The target was the bacterial flagellar protein FliS: MKTSQAIMAFSQSEKVKTSLICASQSLELLAGMPFTEKEGAQKVIRMNIEMMRQEIQLARNLTGDELWDEIEKNISRAVVMIDSGVAPEAVVHLTQALSQVTSIGHRSMTVLKEEGLL

The starting binder was a nanobody, numbered sequentially along its chain: QVQLVESGGGVVQPGRSLRLSCAASGFTSNIFLLGWYRQAPGKQRELVASILIRLRYINYADSVKGRFTISRDNSKNTMYLQMNSLKPEDTAVYYCATLEIFPVTLDPIWHWGQGTQVTVSS

All structures and effects on binding were computed predictions, not measurements.

The first variant combined Leu106Phe and Pro108Tyr in the binder's CDR3 and was a far poorer predicted binder than the starting design, which remained the parent. Leu106 had rested against target Ile21, and Pro108 against target Lys17, Ile21 and Leu98. The variant could not be placed reliably on FliS, so its contacts were unknown. Two aromatic rings may have been too bulky for this patch.

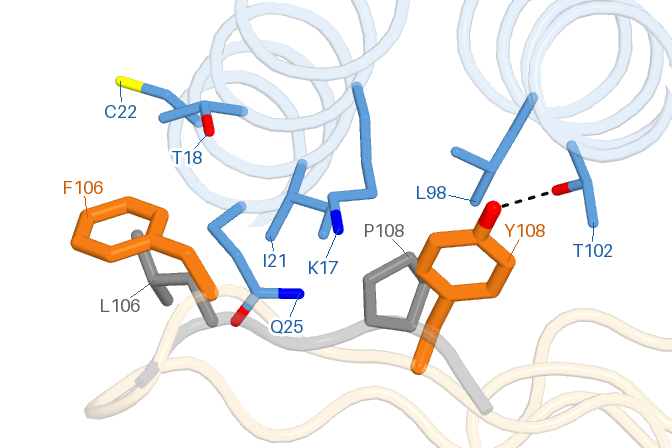
Pro108Tyr and Leu106Phe near target Lys17, Thr18, Ile21 and Leu98, with old side chains in gray, new ones in orange and target residues in blue. The close-ups each come from a single predicted structure, whose polar contacts are dashed; the text follows the consensus of the predictions, so the two can differ.

Leu33Phe in CDR1, together with Trp110Phe in CDR3, gave a better predicted binder that became the parent. Position 33 still lay against target Thr95, while the smaller ring at 110 kept target Ser99 and exchanged Thr102 for Thr95 and Leu98. The binder's framework Tyr37 gained packing and a hydrogen bond with target Gln96, and its Phe32 lost contact with Thr95. The new rings may have fitted this partly hydrophobic surface more closely, though neither could be credited alone.

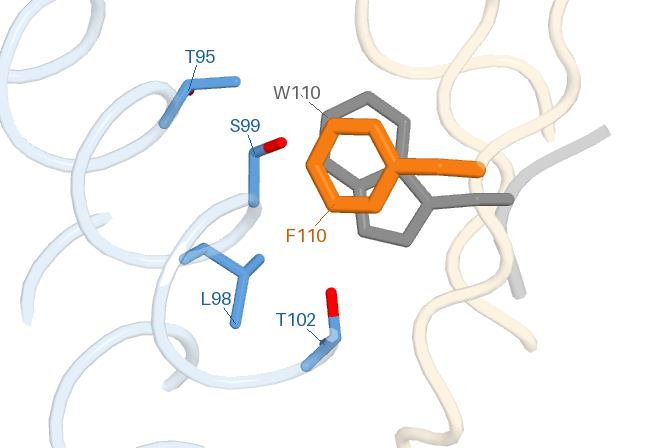
Trp110Phe beside target Thr95, Leu98, Ser99 and Thr102.

A much poorer predicted binder resulted from Tyr57Ile in CDR2 and Leu106Val in CDR3. Ile57 retained target Pro88 and Glu89 but no longer reached Val92, and Val106 lost target Ile21 without finding another stable partner. Binder Asp107 formed a salt bridge with target Lys17 but also approached the like-charged target Glu14. The shorter, beta-branched side chains probably covered the hydrophobic surface less well, and charge repulsion may have added to the cost.

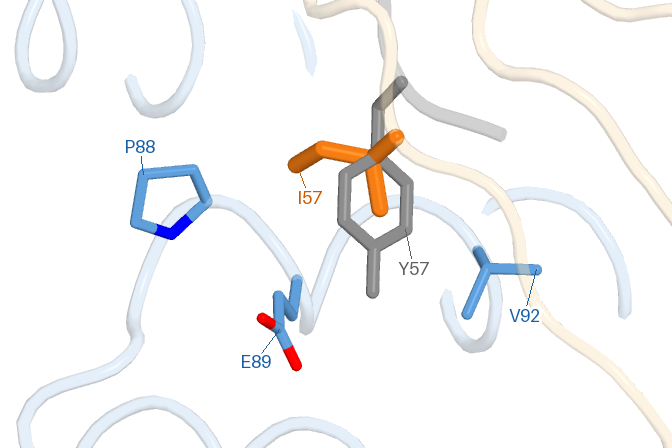
Tyr57Ile beside target Pro88, Glu89 and Val92.

With the single CDR1 replacement Phe32His, the nanobody was a better predicted binder, and the change was carried forward. Phe32 had leaned on target Glu28 and Val91, whereas His32 only grazed target Gln25 and Glu28. Binder Leu55 now contacted Val91. A smaller, more polar ring plausibly suited the neighboring amide and carboxylate, while the leucine took over the hydrophobic contact.

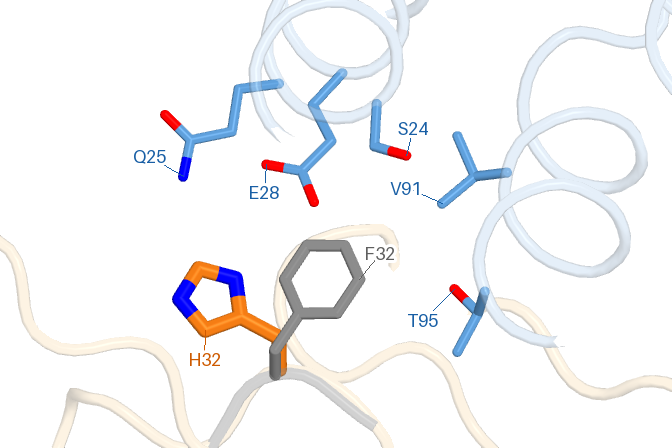
Phe32His among target Gln25, Glu28, Val91 and Thr95.

The CDR3 replacements Ile101Leu and Pro108Ala produced a better predicted binder, and both entered the parent. Position 101 stayed against target Ile21, while Ala108 kept only target Leu98 of the proline's partners. Along the loop, binder Pro103 gained contact with target Gln25, Leu106 met target Thr18, and Asp107 formed a salt bridge with target Lys17. In CDR2, Arg54 lost its packing against target Glu28 but kept the salt bridge. Removing the rigid proline may have let CDR3 settle more favorably.

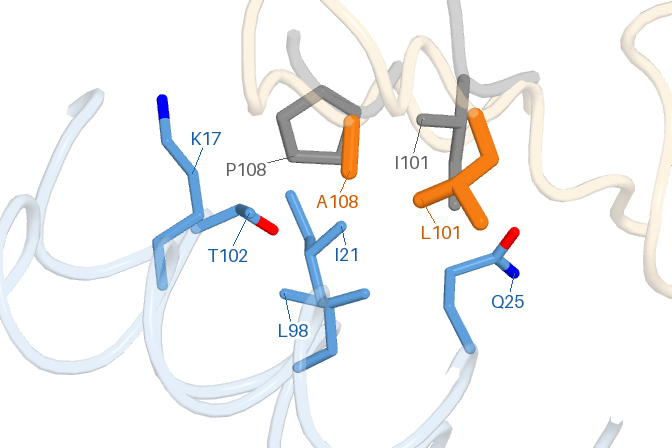
Pro108Ala and Ile101Leu near target Lys17, Ile21, Gln25 and Leu98.

Pairing Phe33Arg in CDR1 with Phe110Tyr in CDR3 made a far poorer predicted binder. In the parent, both phenylalanines touched target Thr95, and Phe110 also covered target Leu98 and Ser99. No dependable binding arrangement emerged for the variant. Burying a charge and an extra hydroxyl here could have been costly, but there were no new contacts against which to check that explanation.

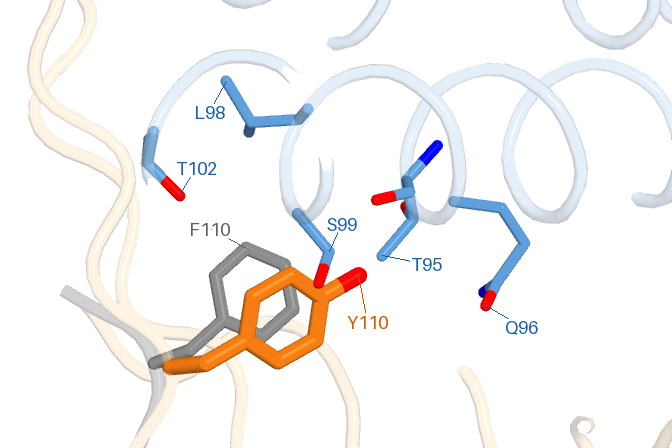
Phe110Tyr, with the variant superimposed on the parent's pose, near target Thr95, Leu98 and Ser99.

The variant carrying Arg54Asn and Tyr57Gly, both in CDR2, was a much poorer predicted binder than the parent. Arg54 had formed a salt bridge with target Glu28 and a hydrogen bond to target Gln25. The neutral Asn54 touched and hydrogen-bonded to Glu28 but could not pair with its charge. Gly57 lost all of the tyrosine's contacts with target Pro88, Glu89 and Val92. Either loss could have accounted for the decline.

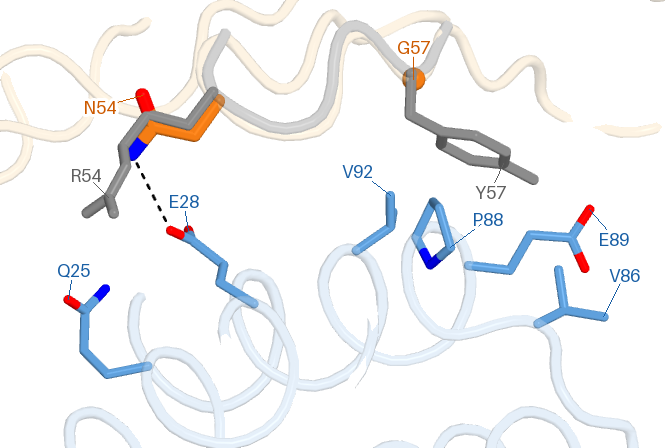
Tyr57Gly and Arg54Asn near target Gln25, Glu28, Pro88, Glu89 and Val92.

On its own, Ala108Val in CDR3 yielded a poorer predicted binder. Valine kept the contact with target Leu98 and added one with target Ile21, but binder Pro103 came away from target Gln25. The branched side chain may have displaced the loop, so that a local gain in packing cost a contact farther along.

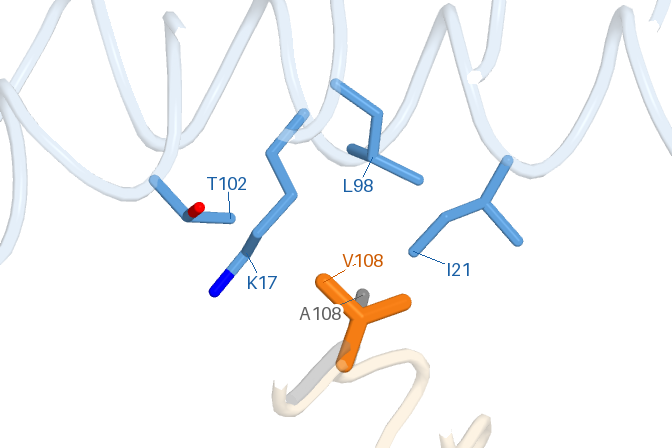
Ala108Val beside target Lys17, Ile21, Leu98 and Thr102.

Tyr57Phe in CDR2 and Leu106Ile in CDR3 left the nanobody a comparable predicted binder, and the parent was retained. Phe57 lost the hydrogen bond to target Glu89 but preserved the packing across Pro88, Glu89 and Val92. Ile106 met target Thr18 as leucine had. This suggested that the ring at position 57 mattered more than its hydroxyl.

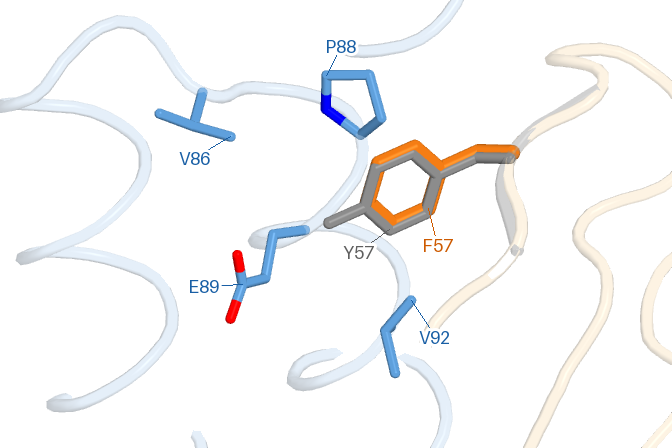
Tyr57Phe beside target Val86, Pro88, Glu89 and Val92.

The CDR3 variant Leu106Gln was neither a better nor a poorer predicted binder and was not adopted. Glutamine lay against target Thr18 just as leucine had. Contact with this small, partly polar residue apparently did not require a hydrophobic side chain.

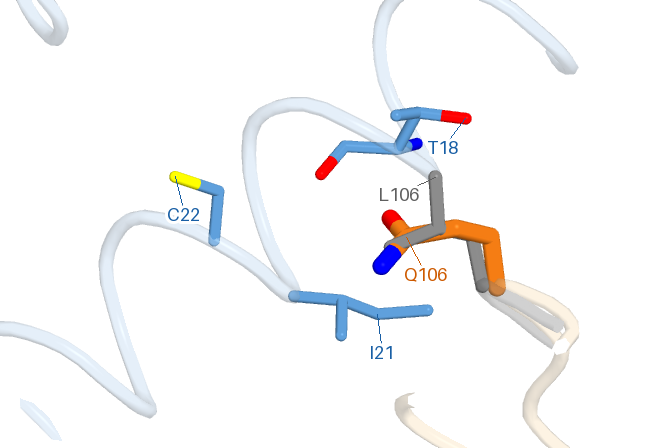
Leu106Gln beside target Thr18, Ile21 and Cys22.

Ala108Pro, which restored the starting residue in CDR3, gave a poorer predicted binder. Proline regained target Lys17 and Ile21 alongside Leu98. However, binder Pro103 and Leu106 lost target Gln25 and Thr18, respectively, and the salt bridge from binder Asp107 to Lys17 disappeared. These were the contacts gained when alanine first arrived. Because Leu101 stayed in place, this variant isolated the benefit of Ala108, which probably lay in how it let the rest of the loop sit.

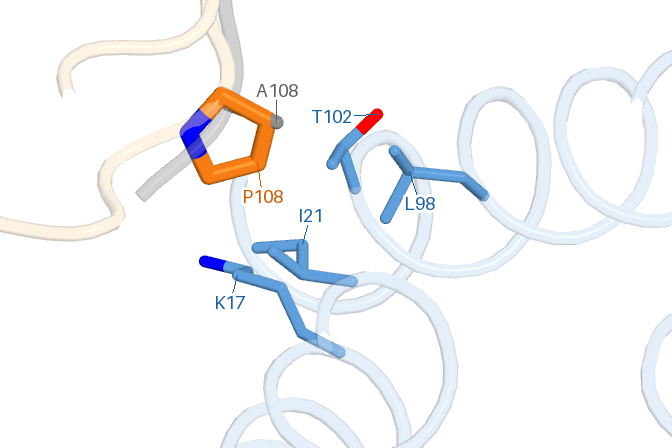
Ala108Pro beside target Lys17, Ile21, Leu98 and Thr102.

A roughly equivalent predicted binder came from Ile31Thr in CDR1 with Pro103Arg in CDR3, and neither replacement was kept. Position 31 made no lasting contact with FliS before or after. Arg103 maintained the packing against target Gln25 and added a hydrogen bond to it. That bond brought no evident gain, perhaps because it was offset by the cost of ordering a long, flexible side chain.

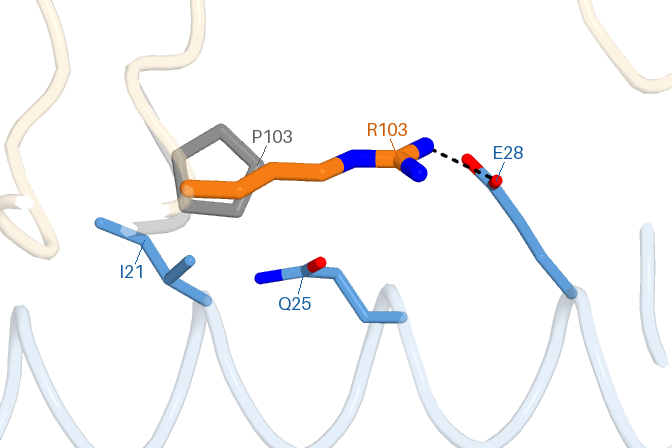
Pro103Arg near target Ile21, Gln25 and Glu28.

Introducing Pro103Asp and Asp107Ser into CDR3 made the nanobody a far poorer predicted binder. Asp103 only brushed target Gln25, where proline had packed, and Ser107 gave up the salt bridge with target Lys17 for a glancing contact with target Ile21. Binder Leu106 gained contact with target Cys22. The loop seemed to have loosened at two points, and the relocated negative charge did not replace the lost ion pair.

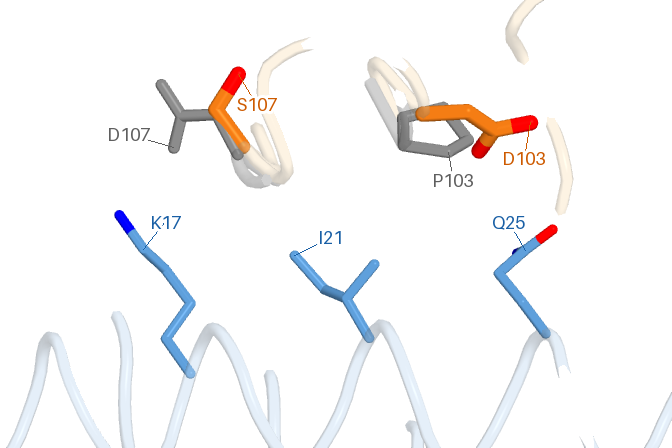
Pro103Asp and Asp107Ser near target Lys17, Ile21 and Gln25.

The CDR1 replacement Phe33Gln resulted in a poorer predicted binder. Glutamine still touched target Thr95 and even hydrogen-bonded to it. Elsewhere, though, binder Tyr37 lost both its packing and its hydrogen bond with target Gln96, and binder Leu101 lost target Ile21. The phenyl ring may therefore have helped to position other parts of the interface, a role that a flexible amide could not fill.

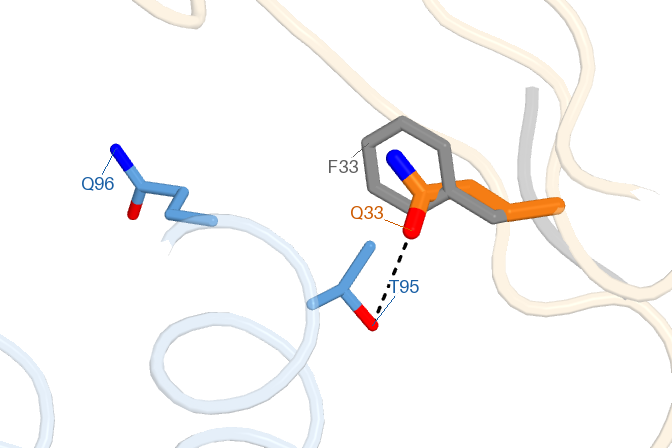
Phe33Gln beside target Thr95 and Gln96.

Together, Leu101Phe and Phe110Trp in CDR3 produced a much poorer predicted binder. Phe101 extended from target Ile21 to Ser24 and Leu98, while Trp110 kept target Thr95 and Ser99 but traded Leu98 for Thr102. Other contacts appeared, including a hydrogen bond from binder His32 to target Glu28, yet binder Leu99 lost target Leu98 and Pro103 lost target Gln25. The two enlarged side chains probably crowded a region that had already fitted well.

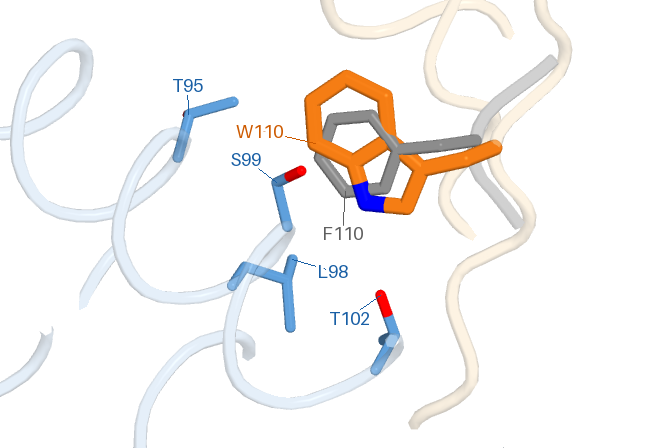
Phe110Trp beside target Thr95, Leu98, Ser99 and Thr102.

With Tyr57Lys in CDR2, the variant was a poorer predicted binder. Lysine formed a salt bridge with target Glu89 but abandoned the ring's contacts with target Pro88 and Val92, and binder Leu52 also lost Pro88. Consistent with the isoleucine, glycine and phenylalanine variants, broad coverage of this patch appeared more valuable than a polar link to the glutamate.

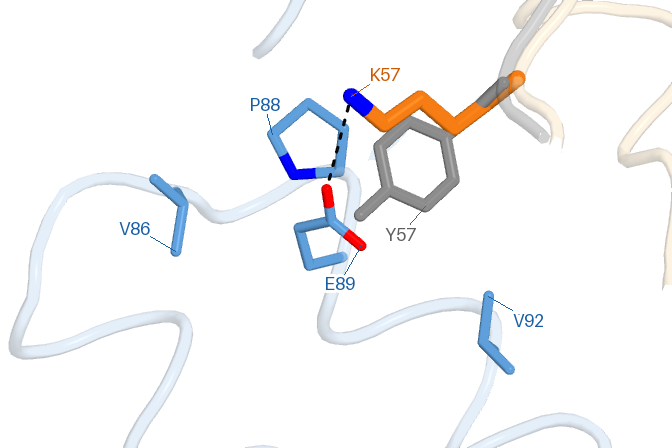
Tyr57Lys beside target Val86, Pro88, Glu89 and Val92.

Asn59Ser in CDR2 gave about as good a predicted binder as the parent, which stayed unchanged. Serine preserved the contact with target Val92 and added a hydrogen bond to target Glu89. Such a bond competes with water, which might explain why it made little difference.

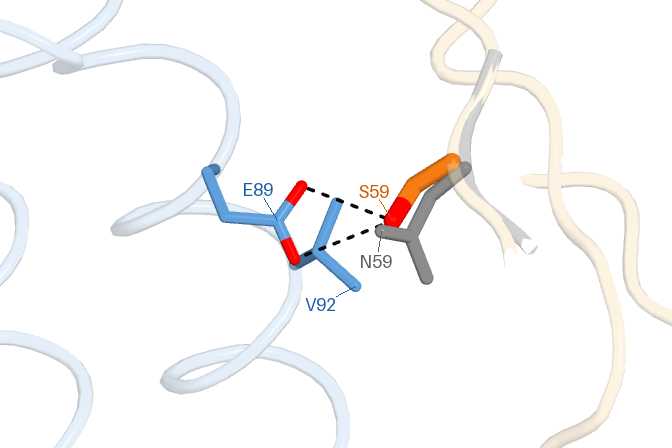
Asn59Ser beside target Glu89 and Val92.

The CDR3 combination of Asp107Ser and Phe110Trp was a poorer predicted binder. Ser107 lost the salt bridge with target Lys17 and scarcely reached target Ile21. Trp110 again exchanged target Leu98 for Thr102, while binder Leu99 and Leu52 lost target Leu98 and Pro88, respectively. New contacts, including a hydrogen bond from binder His32 to target Thr95, evidently did not compensate. The missing ion pair and the reduced coverage of Leu98 were both plausible causes.

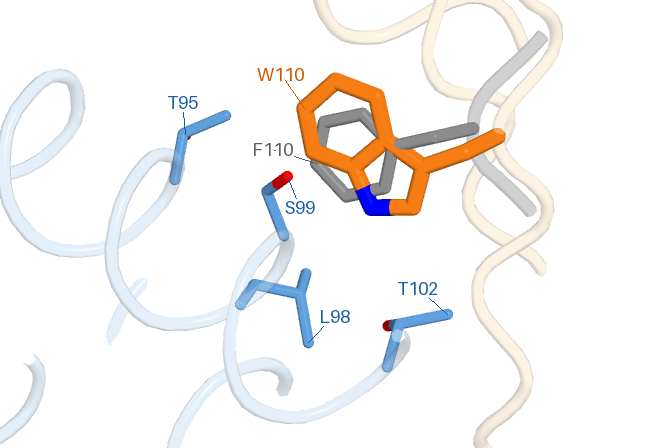
Phe110Trp near target Thr95, Leu98, Ser99 and Thr102.

Shortening two CDR3 side chains through Leu99Thr and Leu101Val led to a poorer predicted binder. Leu99 had packed against target Leu98, whereas Thr99 made only marginal contact with target Thr95 and Leu98. Val101 still reached target Ile21. Weaker hydrophobic packing around Leu98 was a likely explanation, although the replacements were not examined separately.

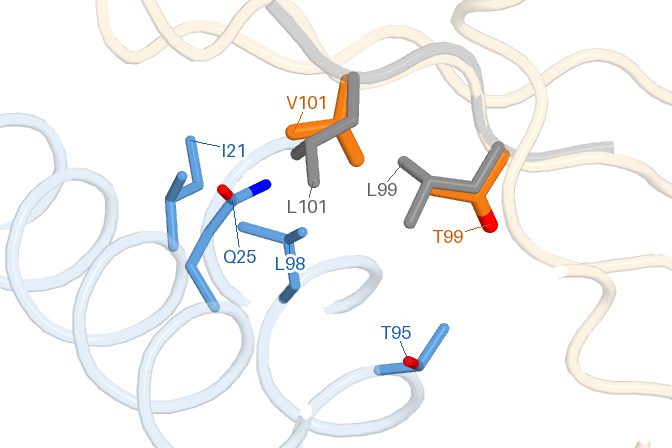
Leu101Val and Leu99Thr near target Ile21, Gln25, Thr95 and Leu98.

The best design overall carried Phe32His, Leu33Phe, Ile101Leu, Pro108Ala and Trp110Phe. It was a far better predicted binder than the starting nanobody, and its interface was modelled with confidence.

Its sequence was: QVQLVESGGGVVQPGRSLRLSCAASGFTSNIHFLGWYRQAPGKQRELVASILIRLRYINYADSVKGRFTISRDNSKNTMYLQMNSLKPEDTAVYYCATLELFPVTLDAIFHWGQGTQVTVSS

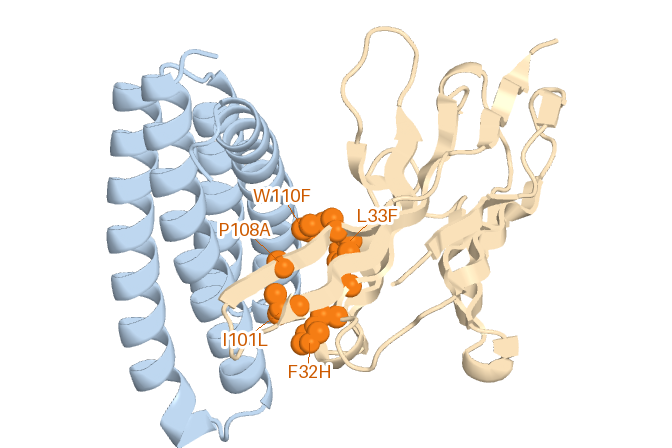
The whole final complex, with FliS in pale blue, the binder in pale orange and the side chains that differ from the start as orange spheres.

Taken together, the predictions favored closely fitted hydrophobic side chains on this largely helical face of FliS, supported by salt bridges. Binder Phe33 and Phe110 covered target Thr95, while binder Leu99, Ala108 and Phe110 gathered around target Leu98 and Leu101 met target Ile21. In CDR2, Leu52, Leu55 and an aromatic ring at 57, either tyrosine or phenylalanine, covered the patch formed by target Pro88, Glu89, Val91 and Val92. Framework Tyr37 and Leu47 engaged target Gln96. The favored charge pairs were binder Arg54 with target Glu28 and binder Asp107 with target Lys17, although each of those binder residues was replaced only alongside another.

The predictions also preferred histidine to phenylalanine at binder position 32, and alanine to valine or proline at 108, even though the preferred residues touched less of the target. Binder positions 31, 59, 103 and 106 accepted certain replacements without predicted gain. The changes to avoid were losing the ring at 33 or 57 and enlarging 108. On the less direct evidence of paired replacements, the predictions also disfavored bulkier rings at 101 and 110, shorter side chains at 99 and 101, and removal of either salt bridge. An added hydrogen bond or ion pair did not improve predicted binding when it came at the expense of established packing.